# Supplementary Note: Sequence Changes in a Nanobody Modelled on a DUF4358 Domain-Containing Protein from Holdemania

## The starting design and how it sits

The target is a DUF4358 domain-containing protein from Holdemania, and the binder is a nanobody of 121 residues. Both the structures and the effects of the sequence changes are computed, read from a structure prediction model's confidence in the interface, and nothing here is measured. Residues are numbered sequentially along each chain, not by an antibody scheme.

Target sequence: MWRIGKIMKKWSVLIAAALMMTGCQSPAADNRSRSVAEVMNQLSQKADPEQTLVDVEADQIDAFYFFEQGEVLEQQLKMASDTRADQIAVFEVAHPDQARKVIESSLEAMQQQNANYFPEEAAKLKQACIMNKGAIFAVVVGEAADAVCSAGLE

Starting binder sequence: QVQLVESGGGLVQAGGSLRLSCTASGYKGILIIYAWYRQAPGKERELVAAIGLLGGANYADSVKGRFTISRDNTKNTVSLQMDSLKPEDTAVYYCNADGYDRGTGENLNFWGQGTQVTVSS

Co-folded model of the target and the binder:
Amino acid sequence: MWRIGKIMKKWSVLIAAALMMTGCQSPAADNRSRSVAEVMNQLSQKADPEQTLVDVEADQIDAFYFFEQGEVLEQQLKMASDTRADQIAVFEVAHPDQARKVIESSLEAMQQQNANYFPEEAAKLKQACIMNKGAIFAVVVGEAADAVCSAGLE
Amino acid sequence: QVQLVESGGGLVQAGGSLRLSCTASGYKGILIIYAWYRQAPGKERELVAAIGLLGGANYADSVKGRFTISRDNTKNTVSLQMDSLKPEDTAVYYCNADGYDRGTGENLNFWGQGTQVTVSS
């Protein structure tokens, strides 16, 4: 069993200042859509408050999510470094009407790959939350997935 | 054509150590899960250890604490360090790997030919 040391930092403060405390931002950039990084930060605070997930290098994300070349404009993936299937993925996609099927197929492959080795984790992957707002898609796997799905992307 | 080639098997006395290695070739990309299985004469093949892309590992109870699985993604290699070997560890050890075909989305599973490990008392 991997041992995660006691986390000294507490998650008592969200990035509340980023949204509510500034009355002046660049007028065009902040009022429309959120970037992949902004969505990842928001979801990480909700779904991974203990900061147990690690960034997956850009060239390794393709091992998990089967987007064709050119279909993803920006992406970030955080996964557990132990045996947990817990993860947060965020994609900006070129073709929103096709992206959900790619994500579903990718999650199904992860389920099948985990089923013989980590069956509880395969079960988590079946409960994945897939959300989008416009061209931004997000995936949450883990205990918080149902709650995040009920809230949706902002 | 994807091939998994095992090495490092042999004869060792009880209490000894062996290191198995398996190298994958012919696969486009990085394999998601590597595993070691073993099959003793007259028994069913059993999972010994598995390791995911980011290094998370799982072990059969019978080998936990004695065996260590590791992978080197730059060399497409998985290894099994086997310490404190017992006669009941005698078996053919098989390398296994899971991936998928990005073109079709099809799940792929690959097996090596196996390497004999014999632990004498």

In the model, all three binder loops meet a target surface built from two helical stretches (Asp59 to Phe64 and Ala109 to Tyr117) and the loops around Phe66 and Ser81. Target Tyr117 is the hub: binder Ile33, Ala35, Tyr37, Leu47 and Ala50 all pack against it, while Asn96 and Asp98 hydrogen-bond to it. In the second loop, Leu53 and Leu54 cover target Phe64 and Met79, and the backbone of Gly56 pairs with that of Ser81. In the third loop, Tyr100 rests on Ala63 and Phe66, Arg102 reaches the backbone of Asp62 and Phe67, and Asn107 contacts Ala109 and Gln112.

Each mutant below is compared with the working design, meaning the best predicted binder up to that point.

## Ala35→Lys/Gly55→Pro

The predicted outcome of Ala35→Lys/Gly55→Pro is a large loss of binding to the target. In the working design, Ala35 is a small side chain against target Tyr117, and Gly55, in the second loop, only grazes Ser81. With both mutations the model no longer places the binder with confidence, so there are no new contacts to interpret. A long, charged lysine probably suits the space beside Tyr117 poorly, but the pair is not separated and proline may contribute. The working design is unchanged.

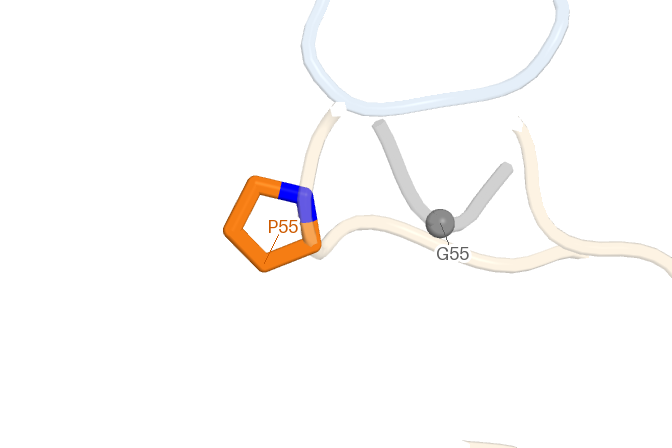
Close-up of Gly55→Pro, with the old side chain in gray and the new one in orange; no target residue, which would be blue, lies close enough to be drawn. The close-ups each come from a single predicted structure, whose polar contacts are dashed; the description keeps to bonds found in a majority of the models.

## Ile33→Arg

In the presence of Ile33→Arg, predicted binding to the target appears strongly diminished. Ile33, in the first loop, packs on target Gln113 and Tyr117. The arginine mutant again gives no reliable placement. As this is a single mutation, the loss belongs to it: a large, charged side chain seems unable to replace a greasy one here. Isoleucine stays.

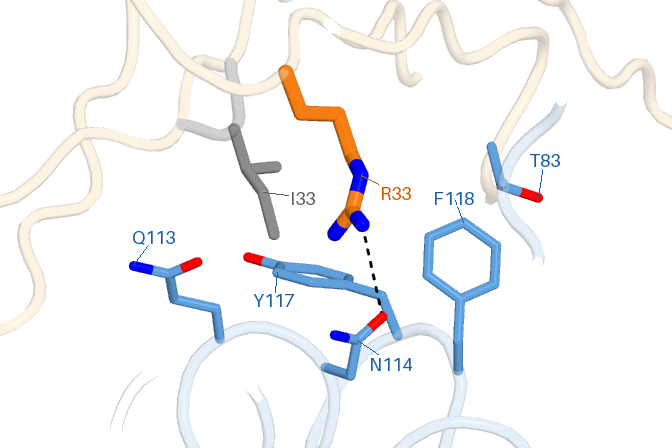
Close-up of Ile33→Arg, with target residues Thr83, Gln113, Asn114, Tyr117 and Phe118.

## Gly52→Lys

The modelled affinity conferred by Gly52→Lys far exceeds that of the working design. Gly52, in the second loop, has no steady contact with the target. Lys52 hydrogen-bonds to the backbone of target Thr83 and Arg84 and to Asn114, and it packs on Thr83 and Phe118. The likely reason is reach: a long side chain with a polar end finds partners where glycine offers none. Nearby, Ile30 now packs on Gln60, Ile32 on Phe64 and Leu54 on Ser81. Lys52 is carried forward.

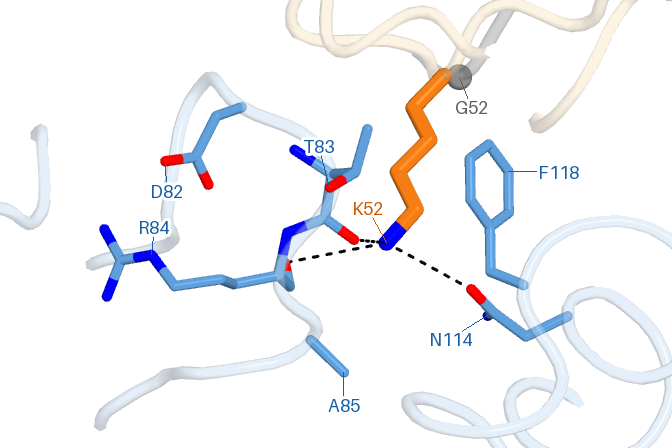
Close-up of Gly52→Lys, with target residues Asp82, Thr83, Arg84, Ala85, Asn114 and Phe118.

## Ile32→Thr/Glu106→Arg

Of the two, the working design and the Ile32→Thr/Glu106→Arg mutant, the better predicted binder of the target is the mutant. Ile32, in the first loop, packs on target Ala63, Phe64 and Gln113. Thr32 keeps the packing on Ala63 and hydrogen-bonds to Gln113, a plausible benefit of a polar side chain beside a glutamine. Residue 106, in the third loop, has no steady target contact before or after. Asn107 also gains a hydrogen bond to the backbone of Ala109. The two mutations are not tested apart, so the gain is shared. Both are carried forward.

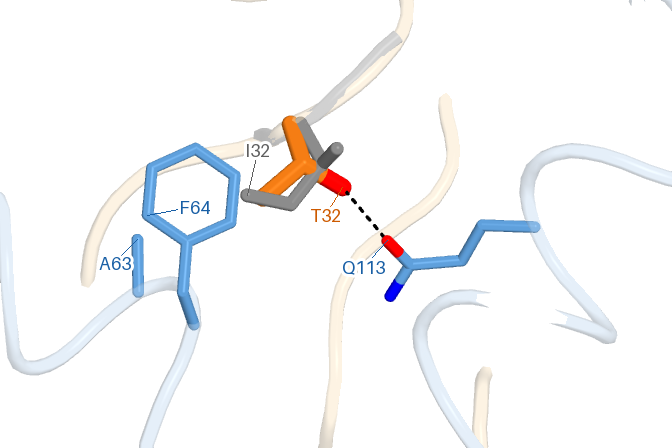
Close-up of Ile32→Thr, with target residues Ala63, Phe64 and Gln113.

## Asp98→Glu

The predicted outcome of Asp98→Glu is no real change in binding to the target. Asp98, in the third loop, makes only light contact with target Gln113 and Tyr117 in the working design. Glu98 packs on Gln113, while Lys52 loses its packing on Thr83. The charge is the same and the side chain only slightly longer, which fits the flat result. Aspartate stays.

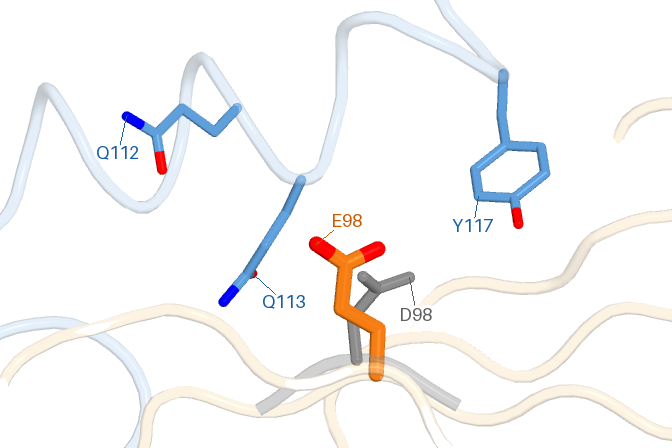
Close-up of Asp98→Glu, with target residues Gln112, Gln113 and Tyr117.

## Gly56→Arg/Arg102→Leu

In the presence of Gly56→Arg/Arg102→Leu, predicted binding to the target appears strongly diminished. Arg56 keeps the backbone pairing with target Ser81 and adds packing on Asp82. Leu102 still packs on Phe66 but loses the hydrogen bonds that Arg102 makes to the backbone of Phe66 and Phe67, as expected of a side chain with no polar group. The whole pose shifts, and hydrogen bonds from Tyr37, Lys52 and Asn107 disappear. Which mutation drives the shift cannot be told, and neither is kept.

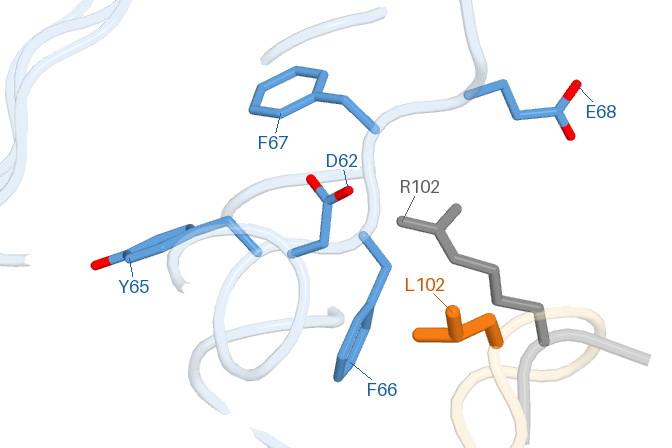
Close-up of Arg102→Leu, with target residues Asp62, Tyr65, Phe66, Phe67 and Glu68.

## Gly55→Ala/Ala57→Thr/Arg102→Lys

The modelled affinity conferred by Gly55→Ala/Ala57→Thr/Arg102→Lys trails that of the working design. Positions 55 and 57, in the second loop, touch the target only lightly before and after. Lys102 keeps the positive charge and forms a salt bridge with target Asp62, yet it loses the backbone hydrogen bonds to Phe66 and Phe67. That loss may outweigh the salt bridge, though the three mutations are not separated. None is kept.

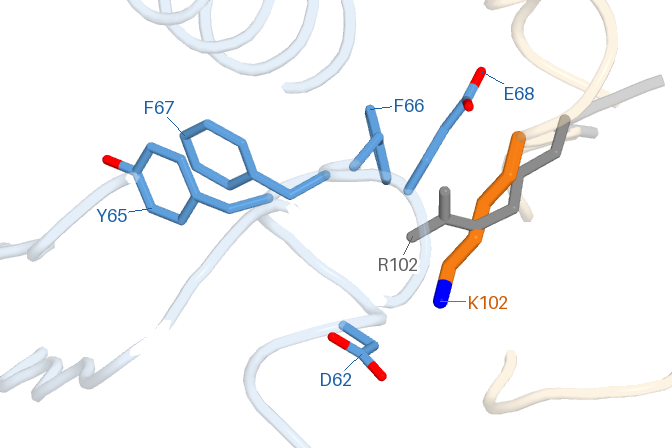
Close-up of Arg102→Lys, with target residues Asp62, Tyr65, Phe66, Phe67 and Glu68.

## Leu54→Tyr

Of the two, the working design and the Leu54→Tyr mutant, the better predicted binder of the target is the working design, by a wide margin. Leu54, in the second loop, packs on target Met79 and Ser81. Tyr54 leaves both, packs on Val56 and Phe64, and hydrogen-bonds to Gln60 and the backbone of Glu57. The new contacts look respectable on paper, so counting them does not explain the drop; the larger aromatic side chain may simply fit this site badly. Leucine stays.

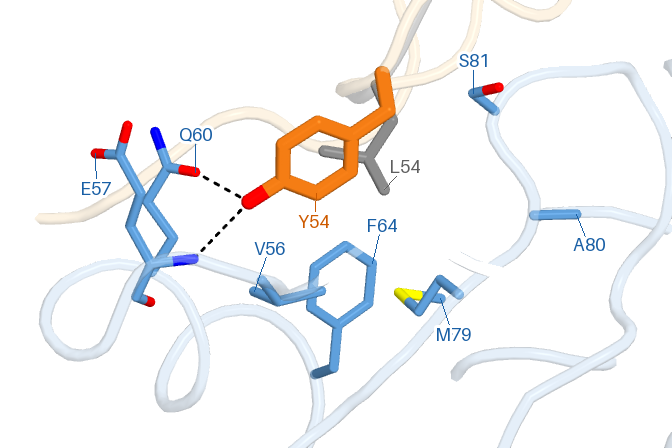
Close-up of Leu54→Tyr, with target residues Val56, Glu57, Gln60, Phe64, Met79, Ala80 and Ser81.

## Ile30→Gln

The predicted outcome of Ile30→Gln is no real change in binding to the target. Ile30, in the first loop, packs on target Gln60 and Ala63, whereas Gln30 only brushes Ala63. Thr32 gains packing on Gln113, which may offset the loss. Isoleucine stays.

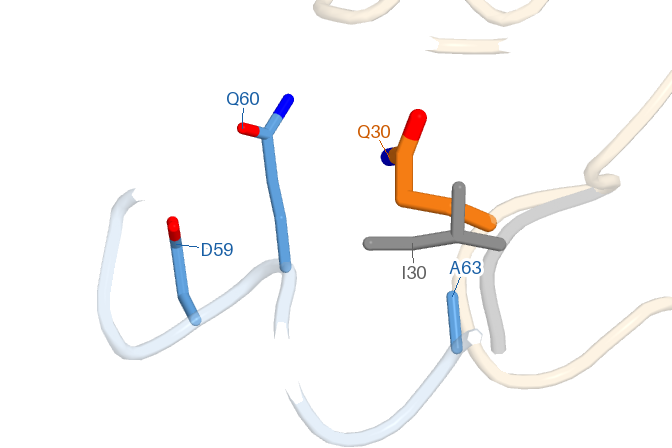
Close-up of Ile30→Gln, with target residues Asp59, Gln60 and Ala63.

## Ile30→Leu/Ile33→Asn/Arg102→His

In the presence of Ile30→Leu/Ile33→Asn/Arg102→His, predicted binding to the target appears unaffected. Leu30 still packs on target Gln60. Asn33 keeps its packing on Tyr117 and hydrogen-bonds to the backbone of Gln113, so a small polar side chain finds a partner there. His102 loses the contacts of Arg102 with Phe66 and Phe67 and lies only lightly against Asp62 and Glu68. Gains and losses may cancel within the trio, so no single mutation can be called neutral. The working design is unchanged.

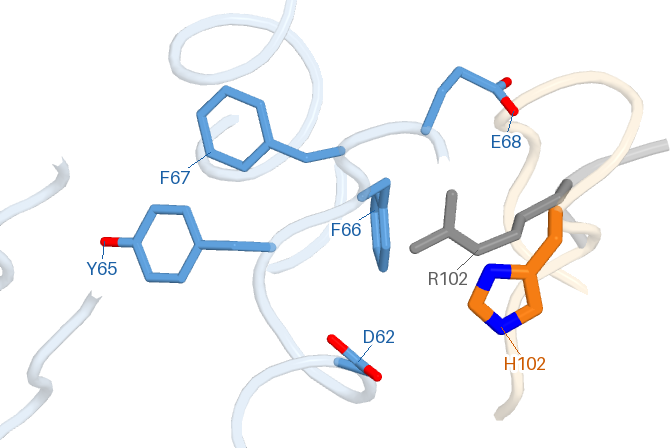
Close-up of Arg102→His, with target residues Asp62, Tyr65, Phe66, Phe67 and Glu68.

## Tyr100→Phe

The modelled affinity conferred by Tyr100→Phe equals that of the working design. Tyr100, in the third loop, packs on target Phe66 and Ala109. Phe100 keeps both and adds Met110 and Gln113. The mutation removes only a hydroxyl group, and the aromatic ring appears to do most of the work. Tyrosine stays.

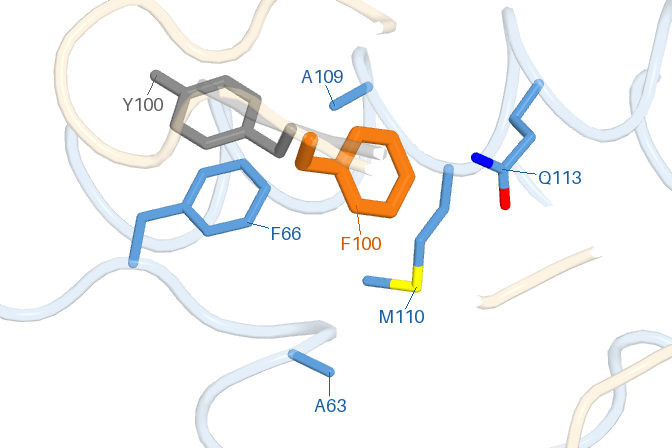
Close-up of Tyr100→Phe, with target residues Ala63, Phe66, Ala109, Met110 and Gln113.

## Leu54→Ile/Asn107→His

Of the two, the working design and the Leu54→Ile/Asn107→His mutant, the better predicted binder of the target is the working design. Ile54 keeps target Met79, drops Ser81 and picks up Val56 and Phe64. Asn107, in the third loop, hydrogen-bonds to Gln112, Gln113 and the backbone of Ala109; His107 merely grazes the two glutamines. Losing those hydrogen bonds is a likely cost, but the pair is not separated. Neither mutation is kept.

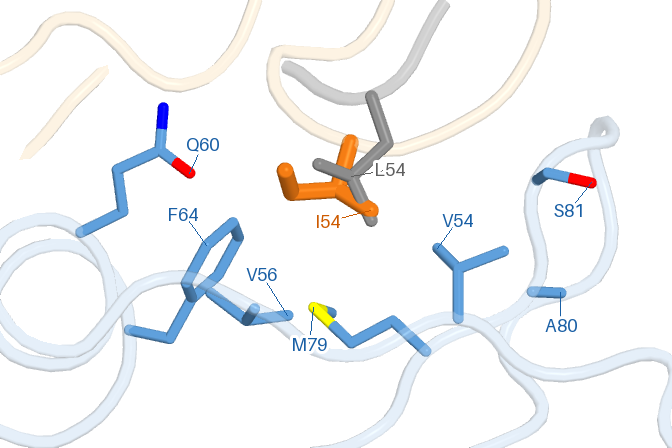
Close-up of Leu54→Ile, with target residues Val54, Val56, Gln60, Phe64, Met79, Ala80 and Ser81.

## Asn58→Asp/Asp98→Ala/Leu108→Val

The predicted outcome of Asn58→Asp/Asp98→Ala/Leu108→Val is a gain in binding to the target. Asn58, in the second loop, hydrogen-bonds to the backbone of target Tyr117 and packs on Phe118; Asp58 only skims Thr83 and Phe118. Ala98 packs on Tyr117, where Asp98 made light contact, and residue 108 has no steady contact either way. Ile33 now reaches Asn114 and Phe118, and Ala50 reaches Phe118. A small apolar side chain plausibly suits the face of Tyr117, but the contacts do not show which mutation matters. All three are carried forward.

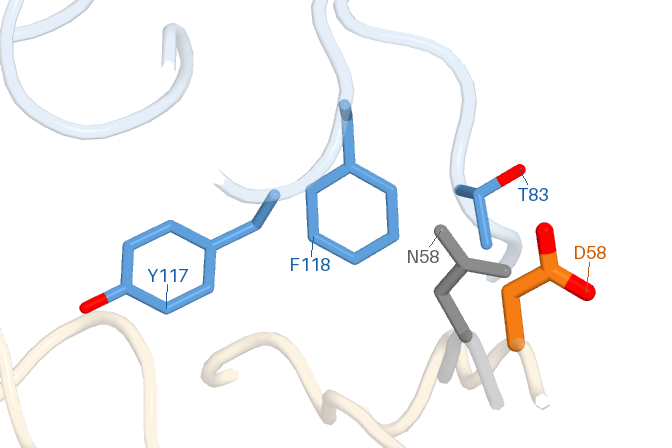
Close-up of Asn58→Asp, with target residues Thr83, Tyr117 and Phe118.

## Ala97→Val/Asn107→Gly

In the presence of Ala97→Val/Asn107→Gly, predicted binding to the target appears diminished. Residue 97, in the third loop, touches target Tyr117 only lightly before and after. Gly107 has no side chain with which to keep the hydrogen bonds of Asn107 to Gln112, Gln113 and the backbone of Ala109, which probably contributes to the loss. Arg102 also loses its salt bridge with Asp62. Neither mutation is kept.

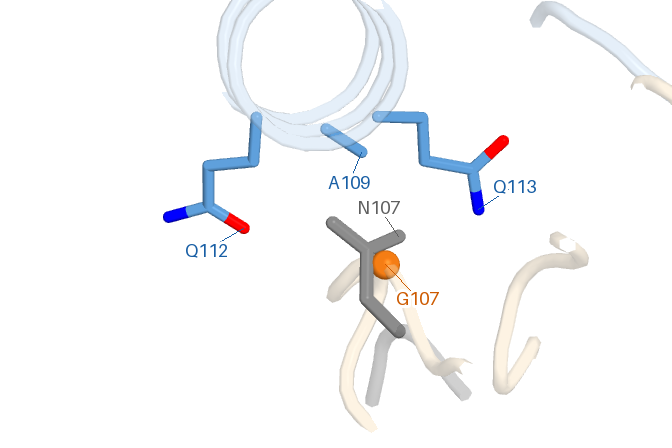
Close-up of Asn107→Gly, with target residues Ala109, Gln112 and Gln113.

## Thr32→Ser/Ala50→Val/Asn107→Leu

The modelled affinity conferred by Thr32→Ser/Ala50→Val/Asn107→Leu trails that of the working design. Ser32 keeps the hydrogen bond to target Gln113 but loses the packing on Ala63 and Phe64. Val50 holds the same contacts as Ala50, on Tyr117 and Phe118. Leu107 still packs on Ala109, Gln112 and Gln113, but an apolar side chain cannot make the hydrogen bonds of Asn107. The share of each mutation is unknown, and none is kept.

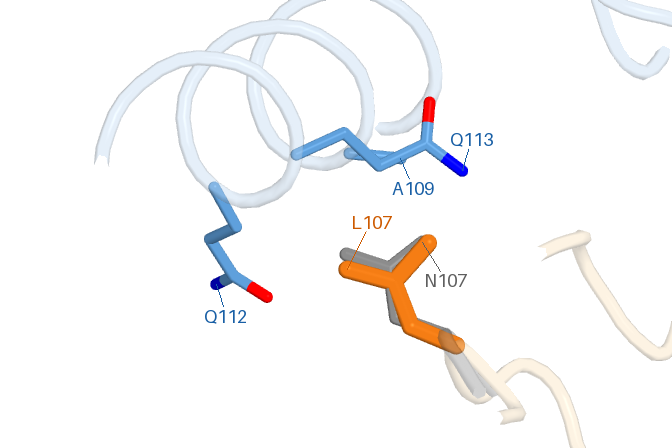
Close-up of Asn107→Leu, with target residues Ala109, Gln112 and Gln113.

## The overall best design

The best predicted binder is the working design that carries Gly52→Lys, Ile32→Thr, Glu106→Arg, Asn58→Asp, Asp98→Ala and Leu108→Val. Its predicted binding is far better than that of the starting design.

Final binder sequence: QVQLVESGGGLVQAGGSLRLSCTASGYKGILTIYAWYRQAPGKERELVAAIKLLGGADYADSVKGRFTISRDNTKNTVSLQMDSLKPEDTAVYYCNAAGYDRGTGRNVNFWGQGTQVTVSS

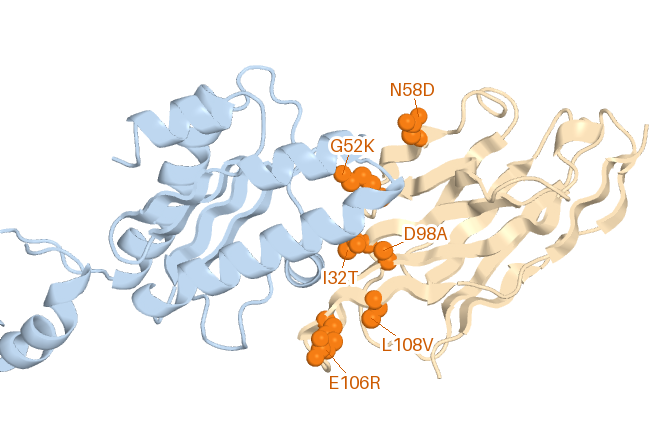
The whole final complex, with the target in pale blue, the binder in pale orange and the side chains that differ from the start as orange spheres.

## What this target wants from a binder

The predictions favor a compact, mostly apolar center around target Tyr117, ringed by side chains that hydrogen-bond to the target's edges.

At position 52, they favor a long side chain with a polar, positively charged end; lysine, tested alone, gives the clearest gain, reaching the backbone of Thr83 and Arg84. At position 33, isoleucine serves well and arginine is to be avoided, though asparagine is tolerated within a neutral trio, so polarity alone is not the problem. Position 35 is best left small, with the caution that lysine there was tried only alongside a proline at 55.

At position 54, leucine is favored over tyrosine, while the case against isoleucine is confounded. At position 107, histidine, glycine and leucine each accompany a loss. Every one came with other mutations, but together they suggest keeping asparagine for its hydrogen bonds to the helix at Ala109 to Gln113. Arginine at 102 is a reasonable default: leucine and lysine appear in weaker mutants, yet histidine appears in a neutral one, so the need is not proven.

Position 100 wants an aromatic ring, with or without the hydroxyl. Position 30 is forgiving. Position 98 accepts aspartate or glutamate equally, and alanine belongs to a mutant that gains. Threonine at 32 likewise belongs to a gaining mutant, so it is a sound choice rather than an isolated cause.